The target was an iron ABC transporter substrate-binding protein from an unclassified Picosynechococcus.

Target sequence: MANITYVPANKDVIAADGANLREKALQNGVDLYTFGGKLMNCGGVGQCGTCIVEILEGMENLSPKTDFEERRLKRKPPTYRLACQTLAHGDVVVKTKP

Starting antibody Fv, numbered sequentially along each chain: VH: QVQLQESGPGLVKPSETLSLTCTVSGFSYKFFLLHWVRQAPGKGLEWLGVILRSGMTNYNTPFTSRLTISVDTSKNQFSLKLSSVTAADTAVYYCARQRNNALLHWGQGTLVTVSS VL: EIVLTQSPDFQSVTPKEKVTITCRASQSVKDNLHWYQQKPDQSPKLLIKHASTLQSGIPSRFSGSGSGTDFTLTINSLEAEDAATYYCQQSFSSIWTFGQGTKLEIK

Predicted starting complex, target first:
């Protein structure tokens, strides 16, 4: 089980191991996208890079970065992930729209 | 088992600051979302705000200028301060823990009366 | 911001009757709608989370339904200890809100 906490929305979800950060955010009313991202998101397949989040705690509990994430987030701090490509295997605190 | 206990003065004078503490005991402190909710006598529940144990907060709109919610992680204590109180702030104040996006654990509540 | 309107405000009920309480949201909250029971001089108690999921330890005579803007709490075969005030609450918005409450009393 993984407790996923989204900030600044202050929402948490208890999810099965391997839960997708984008899917759980959307199910719980957490806004992941800026206005432009809402118009151009790829529906969670990781092709557009618009679901950027910052991991504040629990980075060690996440699936490894994908090749697409490494390319898209090359200029970003190592704590940045694409929510659509990130699976949670333990507790994590996720900052949306960093 | 998570237990919450509100404490603080039961009487506060108008224009002063209402100050309450919520002491948390039990298991699972690491990613803790603590809410404050109040209920005026004979009235419904009013959400005041939330704090993540790391200190991040969000306040209900009418209270943004008067409300401060804080945490002392070394004592597992959460504090509520409400400044410039009036009789309209007389209420039972509850702290409550968020679990799975709902308020699962509640304190017993503490009545604060604002009286001159 | 998201207003929850409960209906009715008050209902006097007979034991063993089926009781229905509604909650209407001013905009969609998807399934982020929860129900609480509060007895006199007690803290609220979570009954139903995410519209229809019964909280552990709550009797099966309680059930919830709905999504979006229209939600219902049902008590199947009311018992005397169910006399209380019931609140709906949404957690979809960053600003949480409660309904005004529905008071149930025993005839």
């Amino acid at each position: 089980m993984a407790n996923i906490t989204y900030v600044p929305a202050n929402k948490d979800v208890i999810a099965a191991d391997g839960a997708n950060l984008r899917e759980k955010a959307l199910q719980n009313g957490v806004d992941l996208y800026t206005f432009g991202g809402k118009l151009m998101n790829c529906g969670g397949v990781g092709q557009c890079g618009t679901c950027i989040v910052e991991i504040l705690e629990g980075m060690e509990n996440l699936s490894p970065k994908t090749d697409f994430e490494e390319r898209r987030l090359k200029r970003k701090p190592p704590t940045y992930r694409l929510a659509c490509q990130t699976l949670a295997h333990g507790d994590v605190v996720v900052k949306t729209k960093p | 088992q998570v237990q919450l206990q509100e404490s603080g003065p039961g009487l506060v004078k108008p224009s002063e600051t209402l100050s309450l503490t919520c002491t948390v005991s039990g298991f699972s402190y690491k990613f803790f979302l603590l809410h404050w909710v109040r209920q005026a006598p004979g009235k419904g529940l009013e959400w005041l705000g939330v704090i993540l144990r790391s200190g991040m907060t969000n306040y209900n709109t009418p209270f943004t200028s008067r409300l401060t919610i804080s945490v002392d992680t070394s004592k597992n204590q959460f504090s509520l301060k409400l400044s410039s109180v009036t009789a309209a702030d007389t209420a039972v104040y509850y702290c409550a823990r968020q679990r799975n996006n709902a308020l699962l654990h509640w304190g017993q509540g503490t009545l604060v009366t604002v009286s001159s | 911001e998201i207003v929850l309107t409960q209906s009715p405000d008050f209902q006097s009920v007979t034991p063993k009757e089926k009781v229905t309480i509604t909650c209407r949201a001013s905009q969609s909250v998807k399934d982020n709608l929860h129900w609480y029971q509060q007895k006199p001089d007690q803290s609220p108690k979570l009954l139903i989370k995410h519209a229809s999921t019964l909280q552990s330890g709550i009797p099966s005579r309680f059930s919830g339904s709905g999504s979006g803007t229209d939600f219902t709490l049902t008590i199947n075969s009311l018992e005397a200890e169910d006399a209380a005030t019931y609140y709906c609450q949404q957690s979809f918005s960053s600003i949480w809100t409660f309904g005004q409450g529905t008071k149930l009393e025993i005839k």

Nothing here was measured; all structures and effects on binding were a model's predictions.

## Round 1

Heavy-chain L52T and light-chain F92Y were together predicted to be tolerated, with no real change in binding. In CDR-H2, threonine settled against target V7, which leucine had only grazed. In CDR-L3, tyrosine kept the backbone hydrogen bond to target K11 and the contact with G29, and added N28. The starting design remained the template, the running best on which swaps were made.

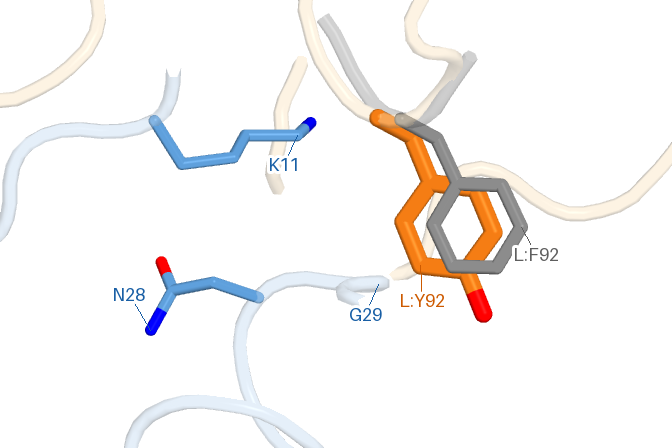
Light-chain F92Y, with the old side chain gray, the new one orange, and target K11, N28 and G29 blue. These views use one predicted model apiece and draw its polar contacts as dashes; only those that persist from model to model count as bonds in the text.

## Round 2

Heavy-chain R53Y, in CDR-H2, was predicted to boost binding. Neither side chain touched the target steadily, so direct contacts offered no explanation. The effect may have been indirect: heavy-chain M56 and N58 gained hydrogen bonds to target N10 and P8, respectively, although heavy-chain V50 loosened from N10. Y53 was carried forward.

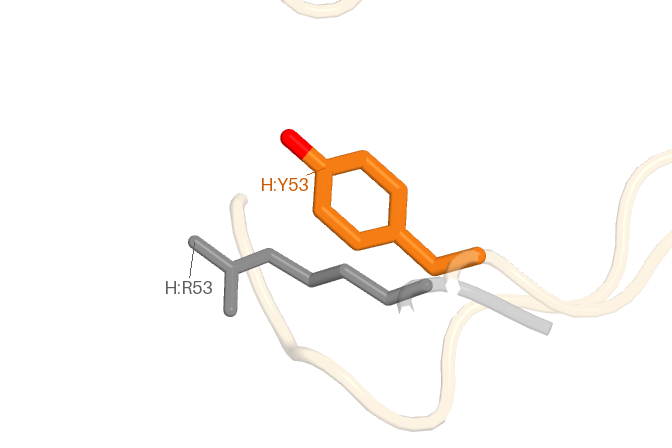
Heavy-chain R53Y, with no target residue close enough to draw.

## Round 3

Heavy-chain V50L/N58G came out behind in the prediction. Within CDR-H2, the larger leucine reached target N10, but glycine gave up asparagine's hydrogen bond to the backbone of target P8. The binder also shifted, and heavy-chain M56 lost its bond to N10. Those losses may have outweighed the added packing, though neither swap was tested alone.

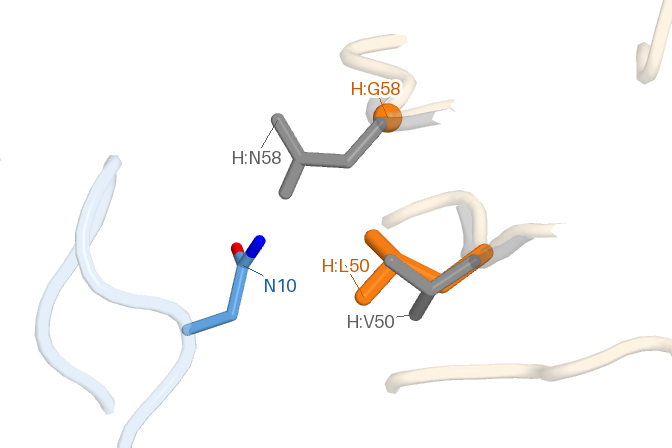
Heavy-chain V50L/N58G near target N10, with the old binder laid onto the new pose.

## Round 4

Heavy-chain L52T returned by itself and was computed to be favorable. Threonine again rested on target V7. The pose moved, bringing heavy-chain F31 against target G58, D91 and V92 at the cost of some contacts, including a salt bridge from heavy-chain K30 to target E57. Perhaps the smaller side chain allowed a closer fit. The contrast with round 1 could have reflected the presence of heavy-chain Y53 or the absence of light-chain F92Y. T52 joined the template.

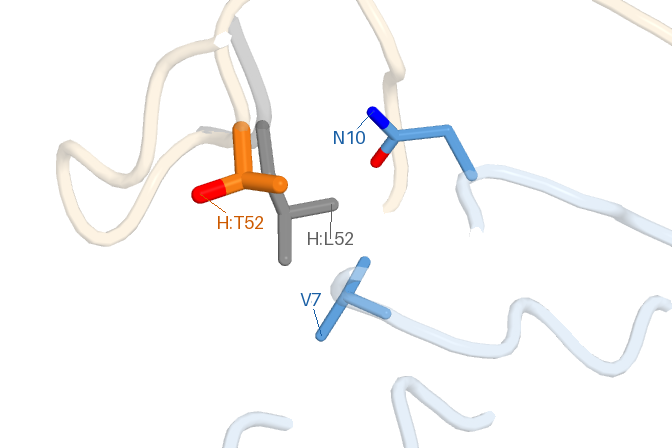
Heavy-chain L52T near target V7 and N10, with the old binder laid onto the new pose.

## Round 5

In CDR-H1, heavy-chain K30Y/F31M was predicted to be severely damaging, and the model could not place the binder reliably. In the template, lysine had paired with target E60, while phenylalanine lay across target E57, G58, D91, V92 and V93. Losing the charge, the ring or both could have been responsible.

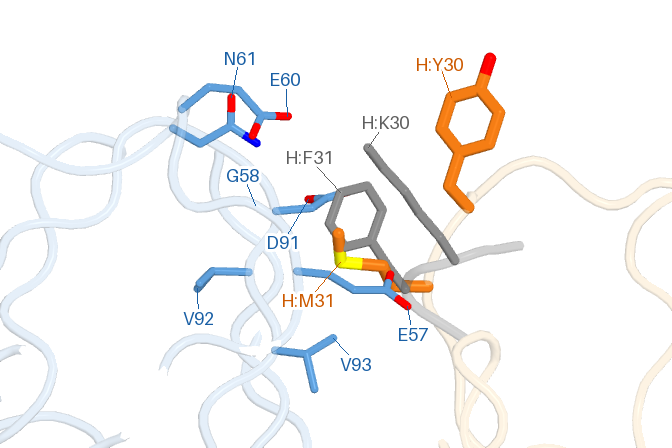
Heavy-chain K30Y/F31M with target E57, G58, E60, N61, D91, V92 and V93.

## Round 6

Heavy-chain S54L came out level in the prediction. Serine had skimmed target L56, and leucine merely skimmed L56 and V93, while a shift in pose traded contacts elsewhere. This CDR-H2 position seemed too peripheral for extra hydrophobic bulk to matter, and the template kept serine.

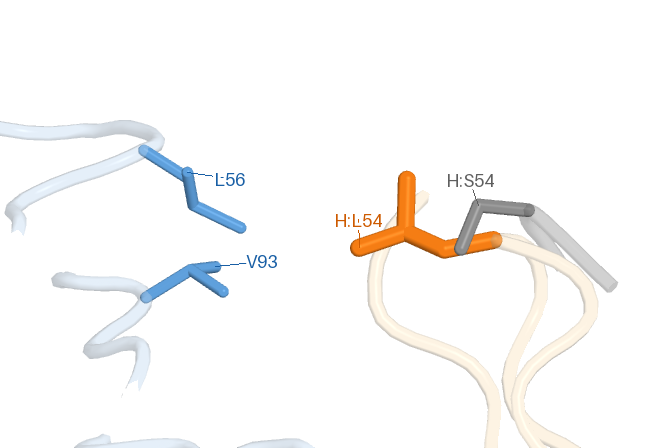
Heavy-chain S54L near target L56 and V93, with the old binder laid onto the new pose.

## Round 7

With heavy-chain M56R, the antibody was predicted to bind far worse. The CDR-H2 methionine had nestled against target V7, P8 and K95, whereas arginine only brushed N10. Heavy-chain F31 also lost much of its packing. A positive charge probably suited neither the nonpolar patch nor the target lysine beside it.

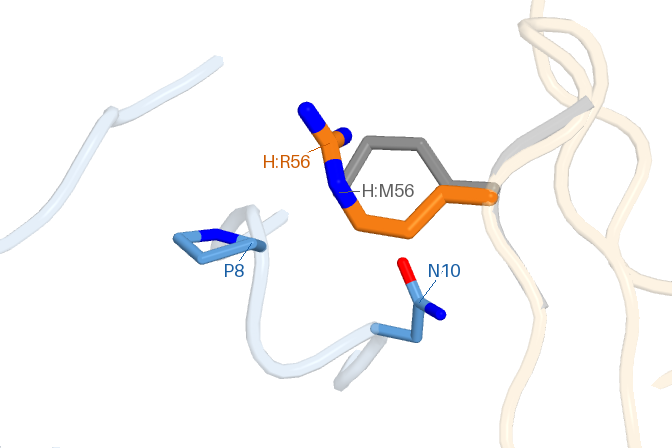
Heavy-chain M56R near target P8 and N10, with the old binder laid onto the new pose.

## Round 8

Heavy-chain N100R with light-chain S91W was computed to be unfavorable. In CDR-H3, arginine preserved the backbone hydrogen bond to target D12 and the contact with I14, though neighboring heavy-chain R99 lost its hold on I14. In CDR-L3, tryptophan replaced a backbone hydrogen bond to target K11 with packing. That exchange was a plausible cost, but the swaps were not separated.

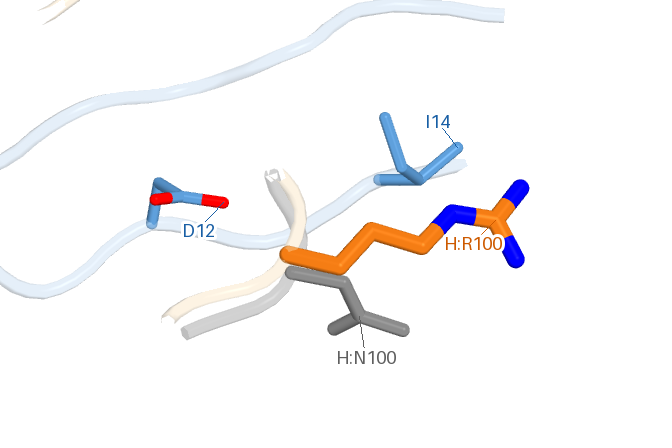
Heavy-chain N100R beside target D12 and I14.

## Round 9

Heavy-chain Q98Y was predicted to diminish binding sharply, and no trustworthy pose emerged. This CDR-H3 glutamine had hydrogen-bonded to target D12 and the backbone of target N10. A bulky, rigid tyrosine probably could not reproduce the geometry of its slender amide.

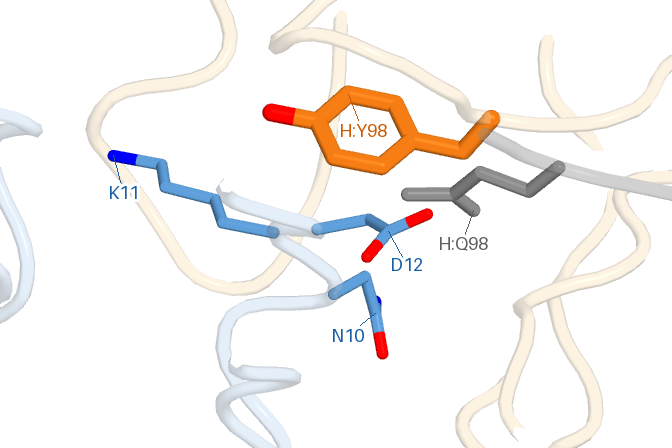
Heavy-chain Q98Y with target N10, K11 and D12.

## Round 10

The heavy-chain M56S variant was predicted to bind worse. Serine retained only a glancing contact with target P8, where methionine had spanned V7, P8 and K95. Taken with the arginine result, this suggested that the site needed both reach and nonpolar character.

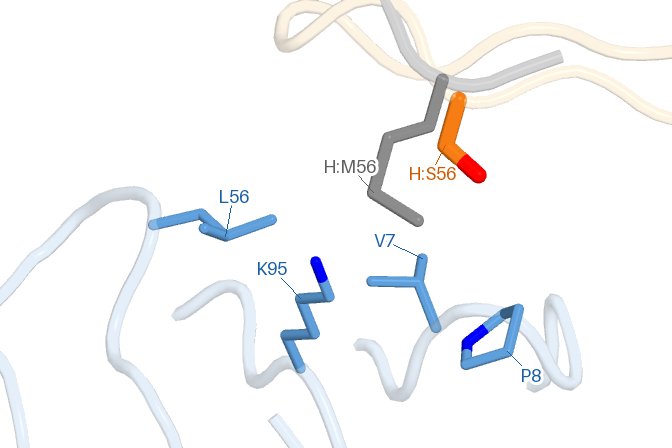
Heavy-chain M56S among target V7, P8, L56 and K95.

## Round 11

Heavy-chain Y53F/R99P came out far behind in the prediction, with its placement uncertain. Tyrosine had scarcely reached target E57, while arginine had leaned on target I14. Proline may have distorted CDR-H3 between two hydrogen-bonding residues, but a cost from losing tyrosine's hydroxyl could not be excluded.

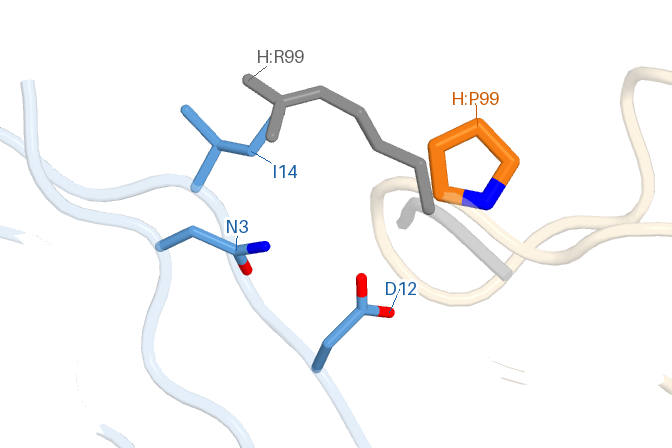
Heavy-chain R99P with target N3, D12 and I14.

## Round 12

Heavy-chain Y53L/S54L was predicted to be damaging. Position 53 lost its faint contact with target E57, and position 54 still only grazed target L56. The pose shifted much as it had with S54L alone, which had been tolerated. That implicated Y53L, perhaps because an aromatic ring helped support the loop.

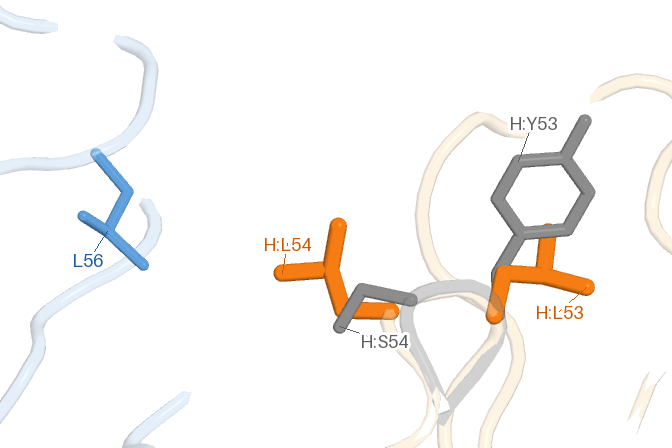
Heavy-chain Y53L/S54L near target L56, with the old binder laid onto the new pose.

## Round 13

Heavy-chain R99Y with light-chain S91D was predicted to be advantageous. Tyrosine kept the contact with target I14 and extended to N3. Aspartate kept the backbone hydrogen bond to target K11 and added a salt bridge to it, and heavy-chain N101 also closed against that lysine. Broader packing and charge pairing could each have contributed, and both swaps entered the template.

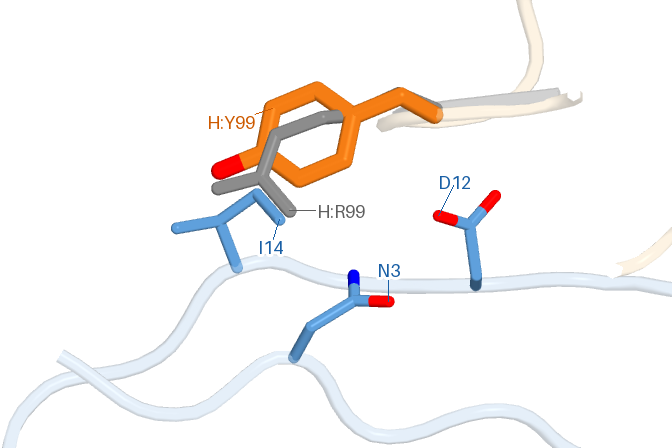
Heavy-chain R99Y with target N3, D12 and I14.

## Round 14

Heavy-chain Q98H was computed to be strongly unfavorable, leaving no dependable pose. Histidine can form hydrogen bonds, but its ring presumably could not meet target N10 and D12 as glutamine had. Both ring-bearing replacements thus pointed to a strict geometric requirement.

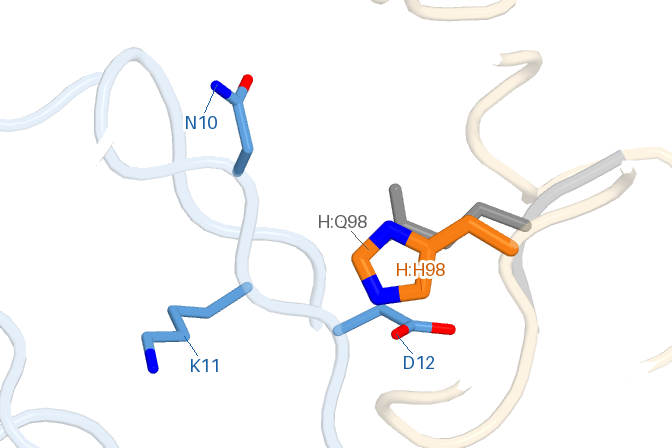
Heavy-chain Q98H with target N10, K11 and D12.

## Round 15

Heavy-chain K30R was predicted to be tolerated. Lysine had lain against target E57 and formed a salt bridge with E60; arginine bridged to both, and heavy-chain Y53 gained contact with E57. Either positive side chain apparently served this acidic patch. With no clear gain, the template kept lysine.

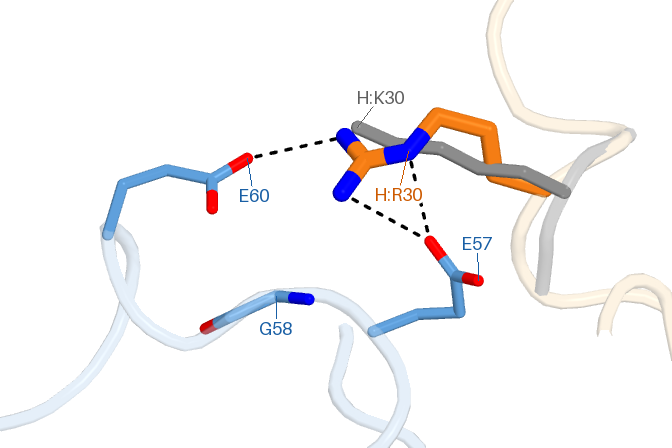
Heavy-chain K30R beside target E57, G58 and E60.

## Round 16

Heavy-chain L33K/Y99W was predicted to bind far worse, and the model settled on no convincing arrangement. The CDR-H1 leucine had sat against target T5 and N10, and the tyrosine against N3 and I14. Burying lysine's charge or accommodating the larger tryptophan might have disrupted the fit.

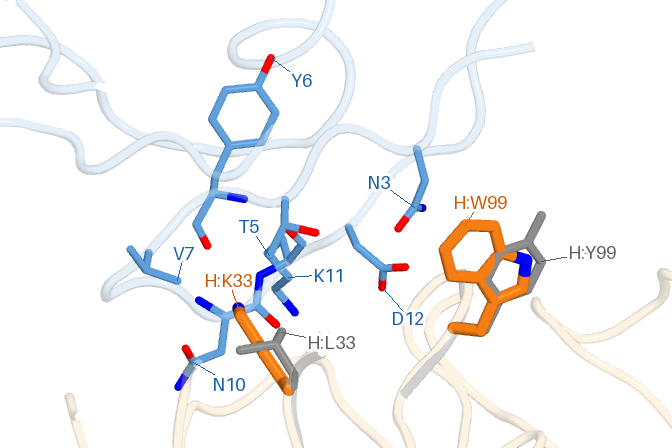
Heavy-chain L33K/Y99W laid onto the earlier design's pose, near target residues including N3, T5, N10 and D12.

## Round 17

On its own, heavy-chain L33R was predicted to diminish binding greatly, again without a reliable pose. Replacing this leucine was therefore enough to upset the modelled complex. The space against target T5 and N10 seemed ill suited to a long, positively charged side chain.

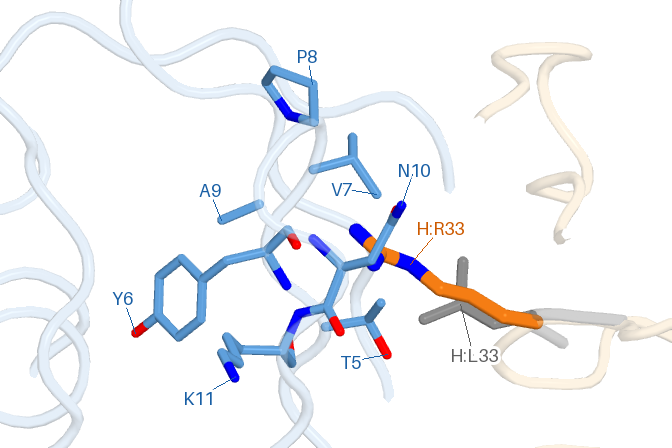
Heavy-chain L33R laid onto the earlier design's pose, alongside target T5 through K11.

## Round 18

Heavy-chain K30L/Y99N came out far behind in the prediction, and its position on the target was unresolved. Leucine removed the charge that had paired with target E60, and asparagine removed the ring that had covered target N3 and I14. Either loss could have mattered.

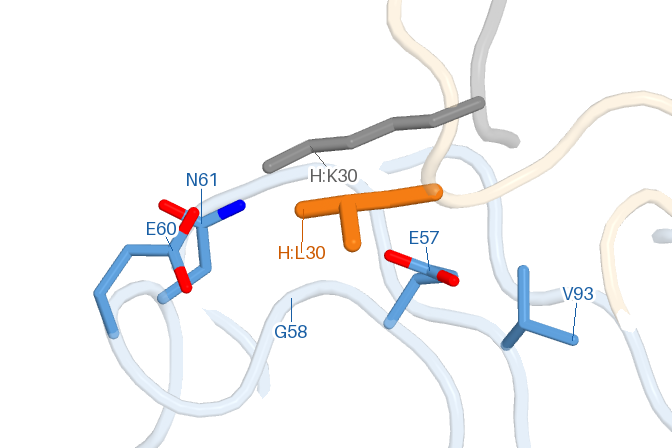
Heavy-chain K30L laid onto the earlier design's pose, with target E57, G58, E60, N61 and V93.

## What the predictions favored

The best design carried heavy-chain L52T/R53Y/R99Y and light-chain S91D. It was predicted to bind far better than the starting antibody, with a confidently modelled interface.

Final sequence: VH: QVQLQESGPGLVKPSETLSLTCTVSGFSYKFFLLHWVRQAPGKGLEWLGVITYSGMTNYNTPFTSRLTISVDTSKNQFSLKLSSVTAADTAVYYCARQYNNALLHWGQGTLVTVSS VL: EIVLTQSPDFQSVTPKEKVTITCRASQSVKDNLHWYQQKPDQSPKLLIKHASTLQSGIPSRFSGSGSGTDFTLTINSLEAEDAATYYCQQDFSSIWTFGQGTKLEIK

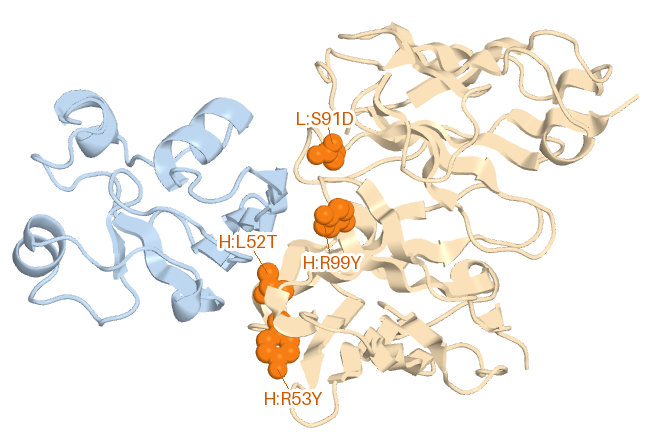
The whole final complex, with the target pale blue, the binder pale orange, and side chains that differed from the start as orange spheres.

The predictions favored a precise polar grip on target N10, K11 and D12. It came from glutamine at heavy-chain 98, hydrogen bonds from heavy-chain N100 and N101, and aspartate at light-chain 91 facing K11. Tyrosine at heavy-chain 99 covered target N3 and I14, though its benefit was seen only together with that aspartate.

Around this grip, they favored nonpolar packing: heavy-chain L33 against target T5 and N10, heavy-chain M56 over target V7 and P8, and the ring of heavy-chain F31 across target E57, G58 and D91 through V93. On the heavy chain they also favored a small threonine at 52, tyrosine at 53 despite its scant contact, and lysine or arginine at 30, opposite target E57 and E60.

The clearest things to avoid, as predicted, were rings at heavy-chain 98, positive charge at heavy-chain 33 or 56, and a short polar residue at 56. Proline at heavy-chain 99, loss of charge at heavy-chain 30 and tryptophan at light-chain 91 also looked risky, although each appeared only in paired swaps.